# Reshaping an antibody against a bacterial GIY-YIG protein

The starting design is an antibody Fv that sits against a bacterial GIY-YIG domain-containing protein, mainly through its three heavy-chain loops and two light-chain loops.

Target: MPNNERATAENLHHVYILKCSDGKSYTGCTNNLSNRLARHRKGQVHFTKSRLPVELITYITFNDKYKAYQFEKYLKSGSGRAFMNKRLI

Starting design: VH: EVQLVESGGGLVQPGGSLRLSCAASGFTIDDDTMHWVRQATGKGLEWVSGIDTTGATDYPDSVKGRFTISRENAKNSLYLQMNSLRAGDTAVYYCARFESFMEDDGYEYDVWGQGTTVTVSS VL: DIQMTQSPSTLSASVGDRVTITCRASQSIDDELAWYQQKPGKAPKLLIYKASTLQSGVPSRFSGSGSGTEFTLTISSLQPDDFATYYCKQEYSDITFGQGTKVEIK

Predicted complex (target, then binder):
């Protein structure tokens, strides 16, 4: 049991939403949110480097990589963008 | 079947303008990040514009201020308005879908059009 | 700007040969490198992403390796369909392509 928390954290997938300086959001998915946010803030992510600073609005955690990916794809769709704008940001 | 078809290329004088179109079928163009990538004859590929699912746009310094990417959901189409054209803009222009892969925000071009040729010449 | 330098510029090979193409980045790009194949008159096609992950439908004779600044595309046994130009691409902080490597019939 002692390794369960560490293994669980490494298997977690986070769908995250940033507020960018242009007032628009960015949606991504990662298994290491702190490292990914650091890259965004350092200007090392193509889609956000010209839109700094960024602010983490929220994130949703999954224990299934496929489910996290499908949710990211959903949030980028027309109906998912409407849901995100109304309920998540 | 997912397809992208570019049109609107042609011969234009330096300083002129041209609007490229890219018609998408098999997917909704607003649901994916879309890019324009160009290739001069016998040269490598160069990214020249992108638009994401929120409508945020980006450009390299070489075209910033001269090129504008947009899209129109009703026609399922992507556009590139090119102004103040220079000889160095002569290339085949591709539209491409910049698809998310399940690899830590990895994105790559999974669908390309066949390209449309822009020639900037006196 | 991260510059991508490919070598060789042109490579002559026979069917069945093992082919190796190298891509060097001007600074570390971790594993954020992809390989594309382009045949004359056609758009590029994605082969490998994240340095070593094979795209769906790409033959297993293609493989990629490397991280940081040095990357390699290998074709274990060249087939007639593999004569093409190959490009590396990075997305670490901007999007840049290598200048290409043309693989020709010997």
């Amino acid at each position: 049991m002692p390794n369960n928390e560490r293994a669980t954290a490494e298997n977690l997938h986070h769908v995250y939403i940033l507020k960018c300086s242009d007032g628009k959001s960015y949606t991504g998915c990662t298994n290491n949110l702190s490292n990914r946010l650091a890259r965004h803030r350092k200007g090392q992510v193509h889609f956000t480097k010209s839109r700094l600073p960024v602010e983490l609005i929220t994130y949703i955690t999954f224990n299934d990589k496929y489910k996290a990916y499908q949710f990211e794809k959903y949030l980028k769709s027309g109906s998912g963008r409407a849901f995100m704008n109304k309920r998540l940001i | 079947e997912v397809q992208l078809v570019e049109s609107g290329g042609g011969l234009v004088q330096p300083g002129g303008s041209l609007r490229l179109s890219c018609a998408a079928s098999g997917f909704t163009i607003d649901d994916d990040t879309m890019h324009w990538v160009r290739q001069a004859t016998g040269k490598g590929l160069e990214w020249v514009s992108g638009i994401d699912t929120t409508g945020a746009t980006d450009y390299p310094d070489s075209v910033k201020g001269r090129f504008t990417i947009s899209r129109e959901n009703a026609k399922n189409s992507l556009y590139l308005q090119m102004n103040s054209l220079r000889a160095g803009d002569t290339a085949v222009y591709y539209c491409a879908r910049f698809e998310s892969f399940m690899e830590d925000d990895g994105y790559e071009y999974d669908v390309w059009g066949q390209g449309t040729t822009v020639t900037v010449s006196s | 700007d991260i510059q991508m330098t490919q070598s060789p510029s042109t490579l002559s090979a026979s069917v069945g040969d093992r082919v190796t193409i190298t891509c060097r980045a001007s600074q570390s790009i971790d594993d954020e490198l992809a390989w594309y194949q382009q045949k004359p008159g056609k758009a590029p096609k994605l082969l490998i992403y994240k340095a070593s992950t094979l795209q769906s439908g790409v033959p297993s004779r293609f493989s990629g390796s490397g991280s940081g600044t040095e990357f390699t595309l290998t074709i274990s046994s060249l087939q007639p369909d593999d004569f093409a130009t190959y490009y590396c691409k990075q997305e670490y902080s901007d999007i840049t392509f290598g200048q290409g490597t043309k693989v020709e019939i010997k």

Numbering runs sequentially along each chain. Binder residues are labelled heavy or light, and all others belong to the target. Heavy Asp31, Asp32, Asp52 and Asp105 form salt bridges with the target's Arg81, Lys73, Arg51 and Arg36, respectively. Heavy Met102 lies against Tyr66 and Tyr69, while heavy Trp47 and light Ile95 meet His46.

All structures here are modelled, so read every effect on binding as a prediction. Each round tries one or two swaps on the working design, the best so far.

## 1. Heavy D32L

Q: How does predicted affinity change with heavy D32L?

A: It falls sharply, and the swap is dropped. Leucine at this CDR-H1 position gives up the salt bridge to Lys73 and finds no lasting contact. Farther off, heavy Asp105 loses a hydrogen bond to the Cys29 backbone.

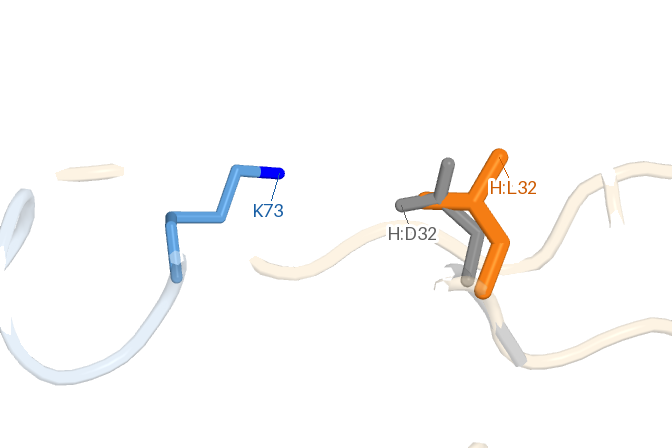
Heavy D32L, with the old side chain gray, the new one orange and target Lys73 blue. Dashes in these pictures mark polar contacts in a single prediction; some don't hold up in repeat predictions, and the text doesn't count them.

## 2. Heavy D52L

Q: Would heavy D52L likely compromise the binder's hold?

A: Yes, severely in the prediction, so aspartate stays. This CDR-H2 residue pairs with Arg51, a charge leucine cannot balance. The altered binder cannot be placed reliably, so blaming the lost salt bridge is an inference.

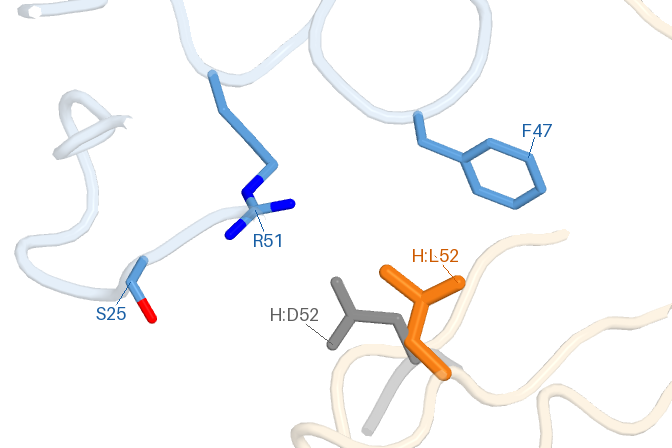
Heavy D52L beside target Ser25, Phe47 and Arg51.

## 3. Heavy D31Y and light S93W

Q: What happens to affinity when heavy D31Y and light S93W are introduced?

A: Predicted affinity drops steeply, and neither is kept. Heavy Asp31 touches Ser77, hydrogen-bonds to the Gly78 backbone and pairs with Arg81. Light Ser93, in CDR-L3, meets Gln44 and Lys49. Bulky rings may fit poorly here, but no dependable structure emerges, and the two effects cannot be separated.

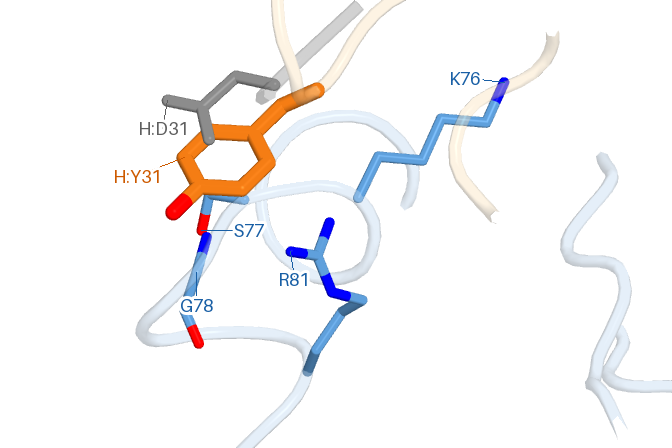
Heavy D31Y beside target Lys76, Ser77, Gly78 and Arg81.

## 4. Heavy A56E

Q: If heavy A56E were the only difference from the working design, would binding stay the same?

A: No, predicted binding weakens greatly, so alanine stays. It only grazes Asp22, Lys24 and Arg51 from CDR-H2. Glutamate might crowd the site or repel Asp22, though the model is too uncertain to show either.

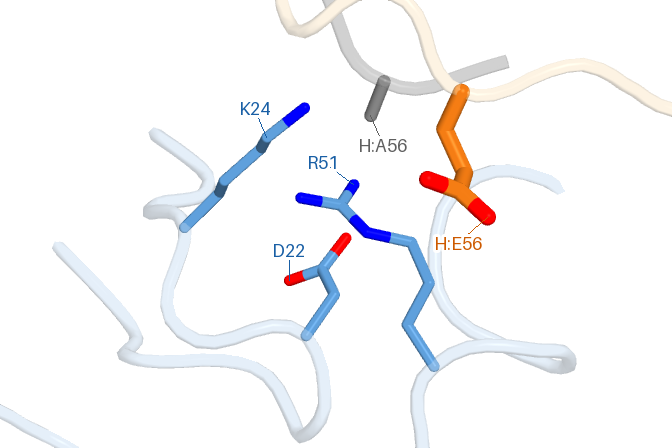
Heavy A56E beside target Asp22, Lys24 and Arg51.

## 5. Heavy D32W

Q: How does predicted affinity respond to heavy D32W?

A: It holds about steady, and the working design is unchanged. Tryptophan trades the salt bridge for packing against Lys73. A broad ring lying along lysine may compensate in a way leucine does not.

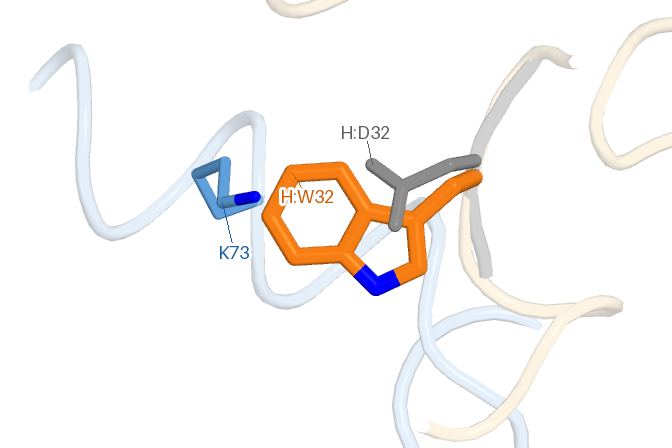
Heavy D32W beside target Lys73.

## 6. Heavy T54A and M102P

Q: Would heavy T54A with M102P likely loosen the hold?

A: Unlikely; the predicted hold tightens, and both swaps carry forward. Heavy Ala54 skims Lys24 and Ser25, much as threonine does. In CDR-H3, proline keeps the Tyr69 contact but loses methionine's Tyr66 packing and backbone hydrogen bond to Lys65. Heavy Ala56 now rests on Arg51, and heavy Asp104 on Thr30. Proline may stiffen the loop usefully, but neither swap can be credited alone.

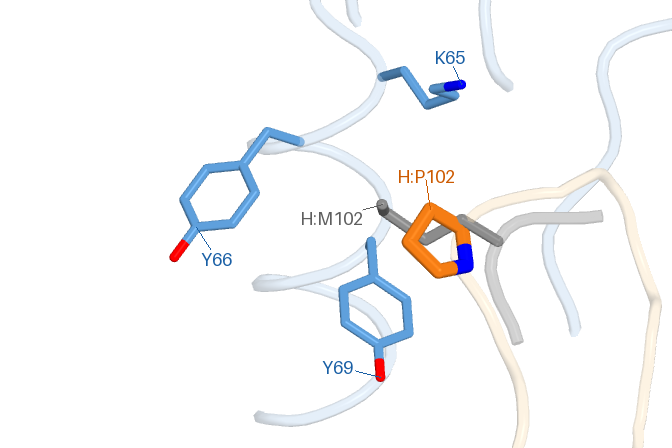
Heavy M102P beside target Lys65, Tyr66 and Tyr69.

## 7. Heavy S100A

Q: What happens to affinity with heavy S100A?

A: Computed affinity falls, so serine stays. Alanine preserves the backbone hydrogen bond to Tyr69, but heavy Phe98 and Tyr107 lose their packing on Phe47, and heavy Asp104 its hydrogen bond to Thr30. Removing the hydroxyl may shift this version of CDR-H3.

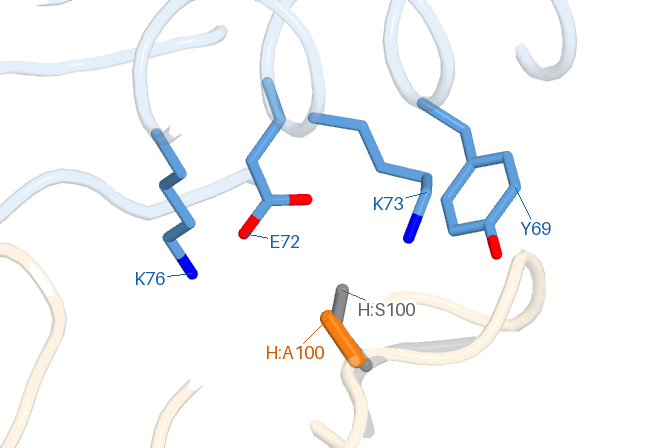
Heavy S100A beside target Tyr69, Glu72, Lys73 and Lys76.

## 8. Heavy P102M and light D94I

Q: With only heavy P102M and light D94I changed, would binding stay the same?

A: No, it is predicted to decrease, and both are dropped. Methionine regains Tyr66 alongside Tyr69, while isoleucine in CDR-L3 reduces a salt bridge with Lys49 to simple packing. Lost charge, a looser loop or both could be responsible.

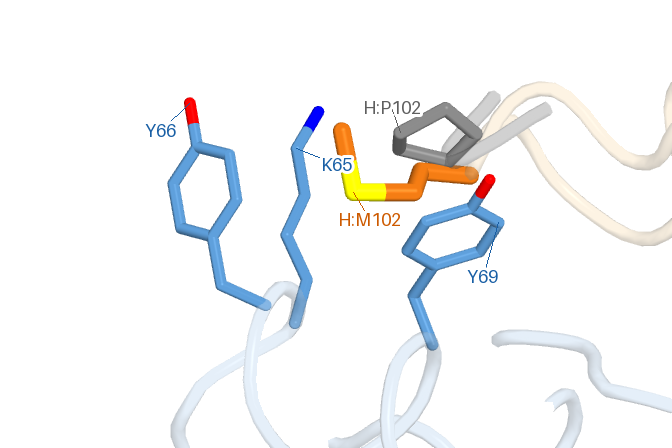
Heavy P102M beside target Lys65, Tyr66 and Tyr69.

## 9. Heavy G106T

Q: What change in predicted affinity follows heavy G106T?

A: It rises, and the swap joins the working design. Neither residue steadily touches the target, but threonine's more restricted backbone may reshape CDR-H3. Heavy Ser100 gains hydrogen bonds to Glu72 and Lys76, and heavy Asp104 gains one to His13, although other loop bonds to Tyr69, Thr30 and Lys76 disappear.

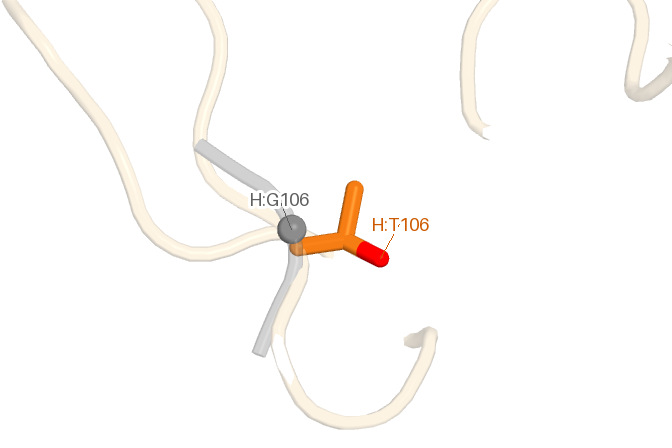
Heavy G106T, with no target residue near enough to draw.

## 10. Heavy S100A

Q: Would heavy S100A likely compromise the hold now that heavy Thr106 is present?

A: Unlikely; the predicted hold is about the same, and serine is retained. Alanine loses the hydrogen bonds to Tyr69, Glu72 and Lys76, while heavy Tyr107 gains packing on Glu72. The contacts do not explain why this costs less than in round 7.

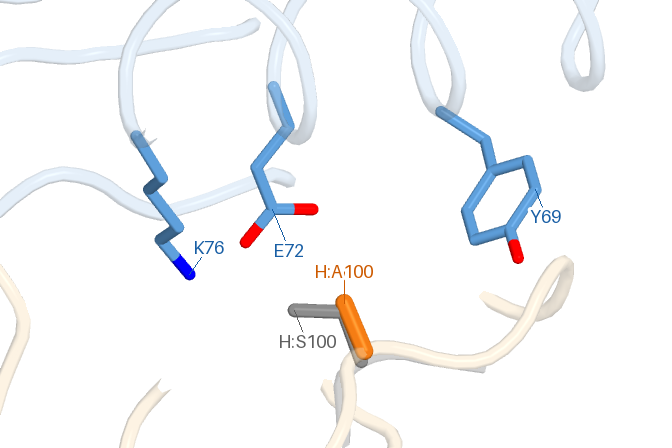
Heavy S100A beside target Tyr69, Glu72 and Lys76.

## 11. Heavy D105V and light Y92W

Q: What happens to affinity when heavy D105V and light Y92W arrive together?

A: Predicted affinity plunges, and neither is kept. Valine touches Cys29 and Thr30 but loses aspartate's hydrogen bonds to them and its salt bridge with Arg36. Light Trp92 meets Arg39 just as tyrosine does. That casts suspicion on valine, without isolating it.

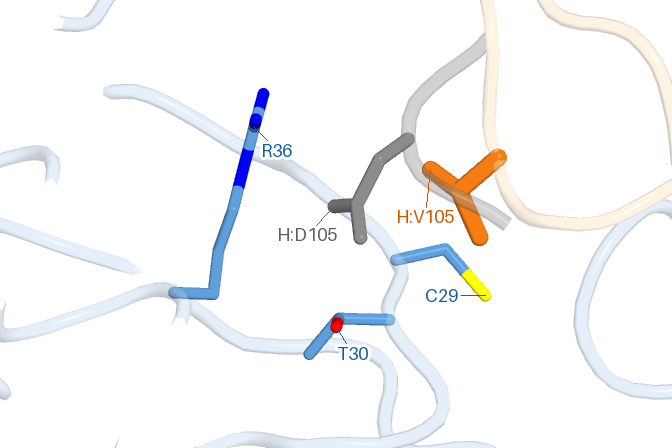
Heavy D105V beside target Cys29, Thr30 and Arg36.

## 12. Heavy D31Q

Q: If heavy D31Q were the only change, would binding stay the same?

A: No, modelled binding is far weaker, so aspartate stays. Glutamine can hydrogen-bond, but it is longer and neutral, and the binder finds no reliable placement. As round 3 also suggests, Ser77, Gly78 and Arg81 probably suit a short acid.

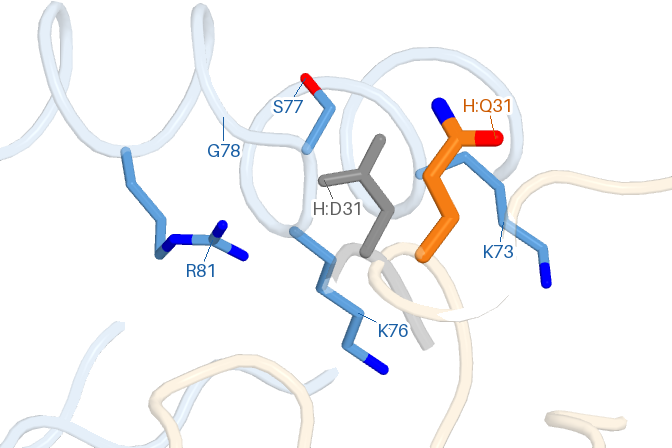
Heavy D31Q beside target Ser77, Gly78 and Arg81.

## 13. Heavy G55S

Q: How does heavy G55S alter predicted affinity?

A: It stays about level, and glycine remains. This CDR-H2 position hydrogen-bonds to Lys24 through its backbone, which serine does too, adding nothing new.

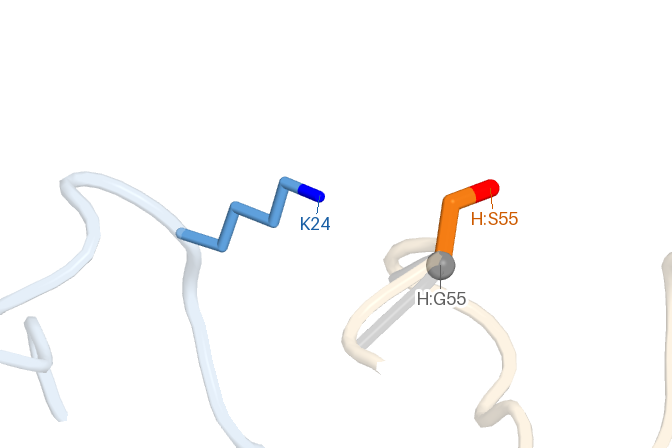
Heavy G55S beside target Lys24.

## 14. Heavy D32H

Q: Would heavy D32H likely weaken the hold?

A: Unlikely; the hold is predicted to tighten, and histidine carries forward. It makes no lasting target contact, and Lys73 loses its salt bridges to both this position and heavy Glu99. Light Ser93 gains a backbone hydrogen bond with His46. The Lys73 pairing appears dispensable, but the contacts do not clearly explain histidine's advantage over leucine.

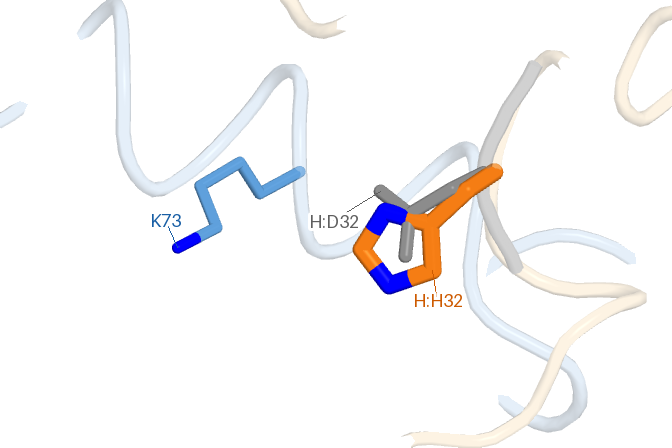
Heavy D32H beside target Lys73.

## 15. Heavy D105W

Q: What does heavy D105W do to affinity?

A: Predicted affinity falls, and the swap is dropped. Tryptophan spreads across His13, Cys29, Thr30, Lys65, Ala68 and Tyr69, but gives up the Arg36 salt bridge and the hydrogen bonds to Cys29 and Thr30. Heavy Ser100 also loses bonds to Tyr69 and Lys76. Broader packing apparently cannot replace these polar contacts.

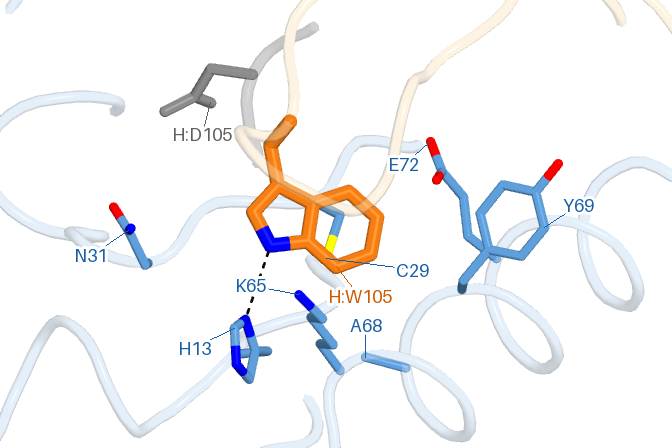
Heavy D105W beside target His13, Cys29, Lys65, Ala68 and Tyr69.

## 16. Heavy F98W

Q: With heavy F98W as the sole difference, would binding stay the same?

A: Yes, roughly, in the prediction, and phenylalanine stays. The larger CDR-H3 ring loses contact with Phe47, as does heavy Tyr107. Heavy Asp52 and Asp58 settle against Phe47 instead, perhaps offsetting the loss.

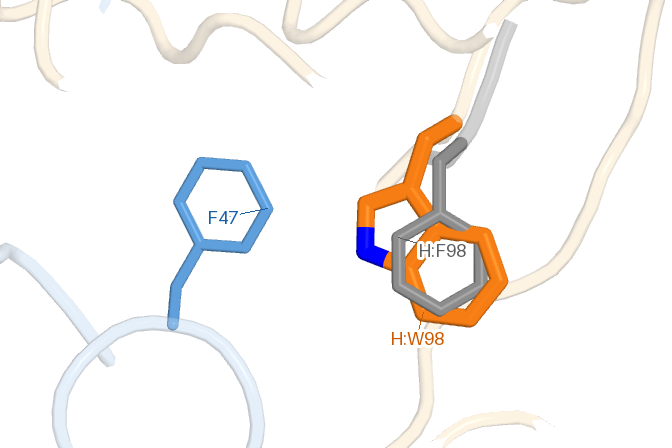
Heavy F98W beside target Phe47.

## 17. Heavy G55R

Q: How does predicted affinity change with heavy G55R?

A: It holds about steady, and the swap is not adopted. The backbone bond to Lys24 survives. Arginine brings positive charge near Arg81, a repulsion possibly balanced by a new salt bridge between Arg81 and heavy Asp30.

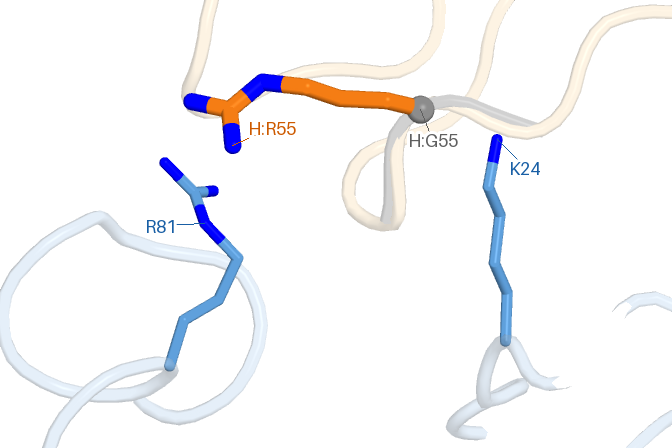
Heavy G55R beside target Lys24 and Arg81.

## What this target wants

The best design comes from round 14 and carries heavy D32H, T54A, M102P and G106T. It is predicted to bind far better than the start, with a confidently modelled interface.

Final design: VH: EVQLVESGGGLVQPGGSLRLSCAASGFTIDDHTMHWVRQATGKGLEWVSGIDTAGATDYPDSVKGRFTISRENAKNSLYLQMNSLRAGDTAVYYCARFESFPEDDTYEYDVWGQGTTVTVSS VL: DIQMTQSPSTLSASVGDRVTITCRASQSIDDELAWYQQKPGKAPKLLIYKASTLQSGVPSRFSGSGSGTEFTLTISSLQPDDFATYYCKQEYSDITFGQGTKVEIK

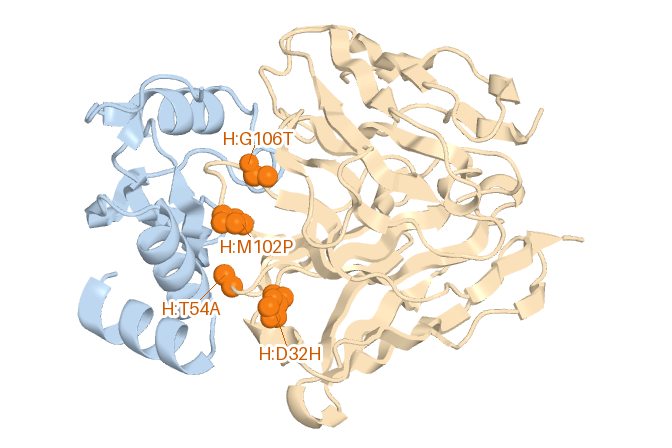
The final complex, with the target pale blue, the binder pale orange and the changed side chains as orange spheres.

The predictions favor short acids facing the target's arginines: heavy Asp31 at Arg81, heavy Asp52 at Arg51 and heavy Asp105 at Arg36. Around them, light Glu32 pairs with Arg39, heavy Trp47 and light Ile95 cover His46, and heavy Pro102 rests on Tyr66 and Tyr69.

They also favor histidine at heavy 32 and threonine at heavy 106, though neither steadily touches the target, along with heavy Ala54 and Pro102 as a pair. Heavy 55 tolerates serine or arginine, and heavy 98 tryptophan, without gain. Serine is the safer choice at heavy 100.

The models argue against leucine at heavy 32, glutamate at heavy 56, and trading any of the three arginine-facing aspartates for a neutral side chain, even one that touches more of the target.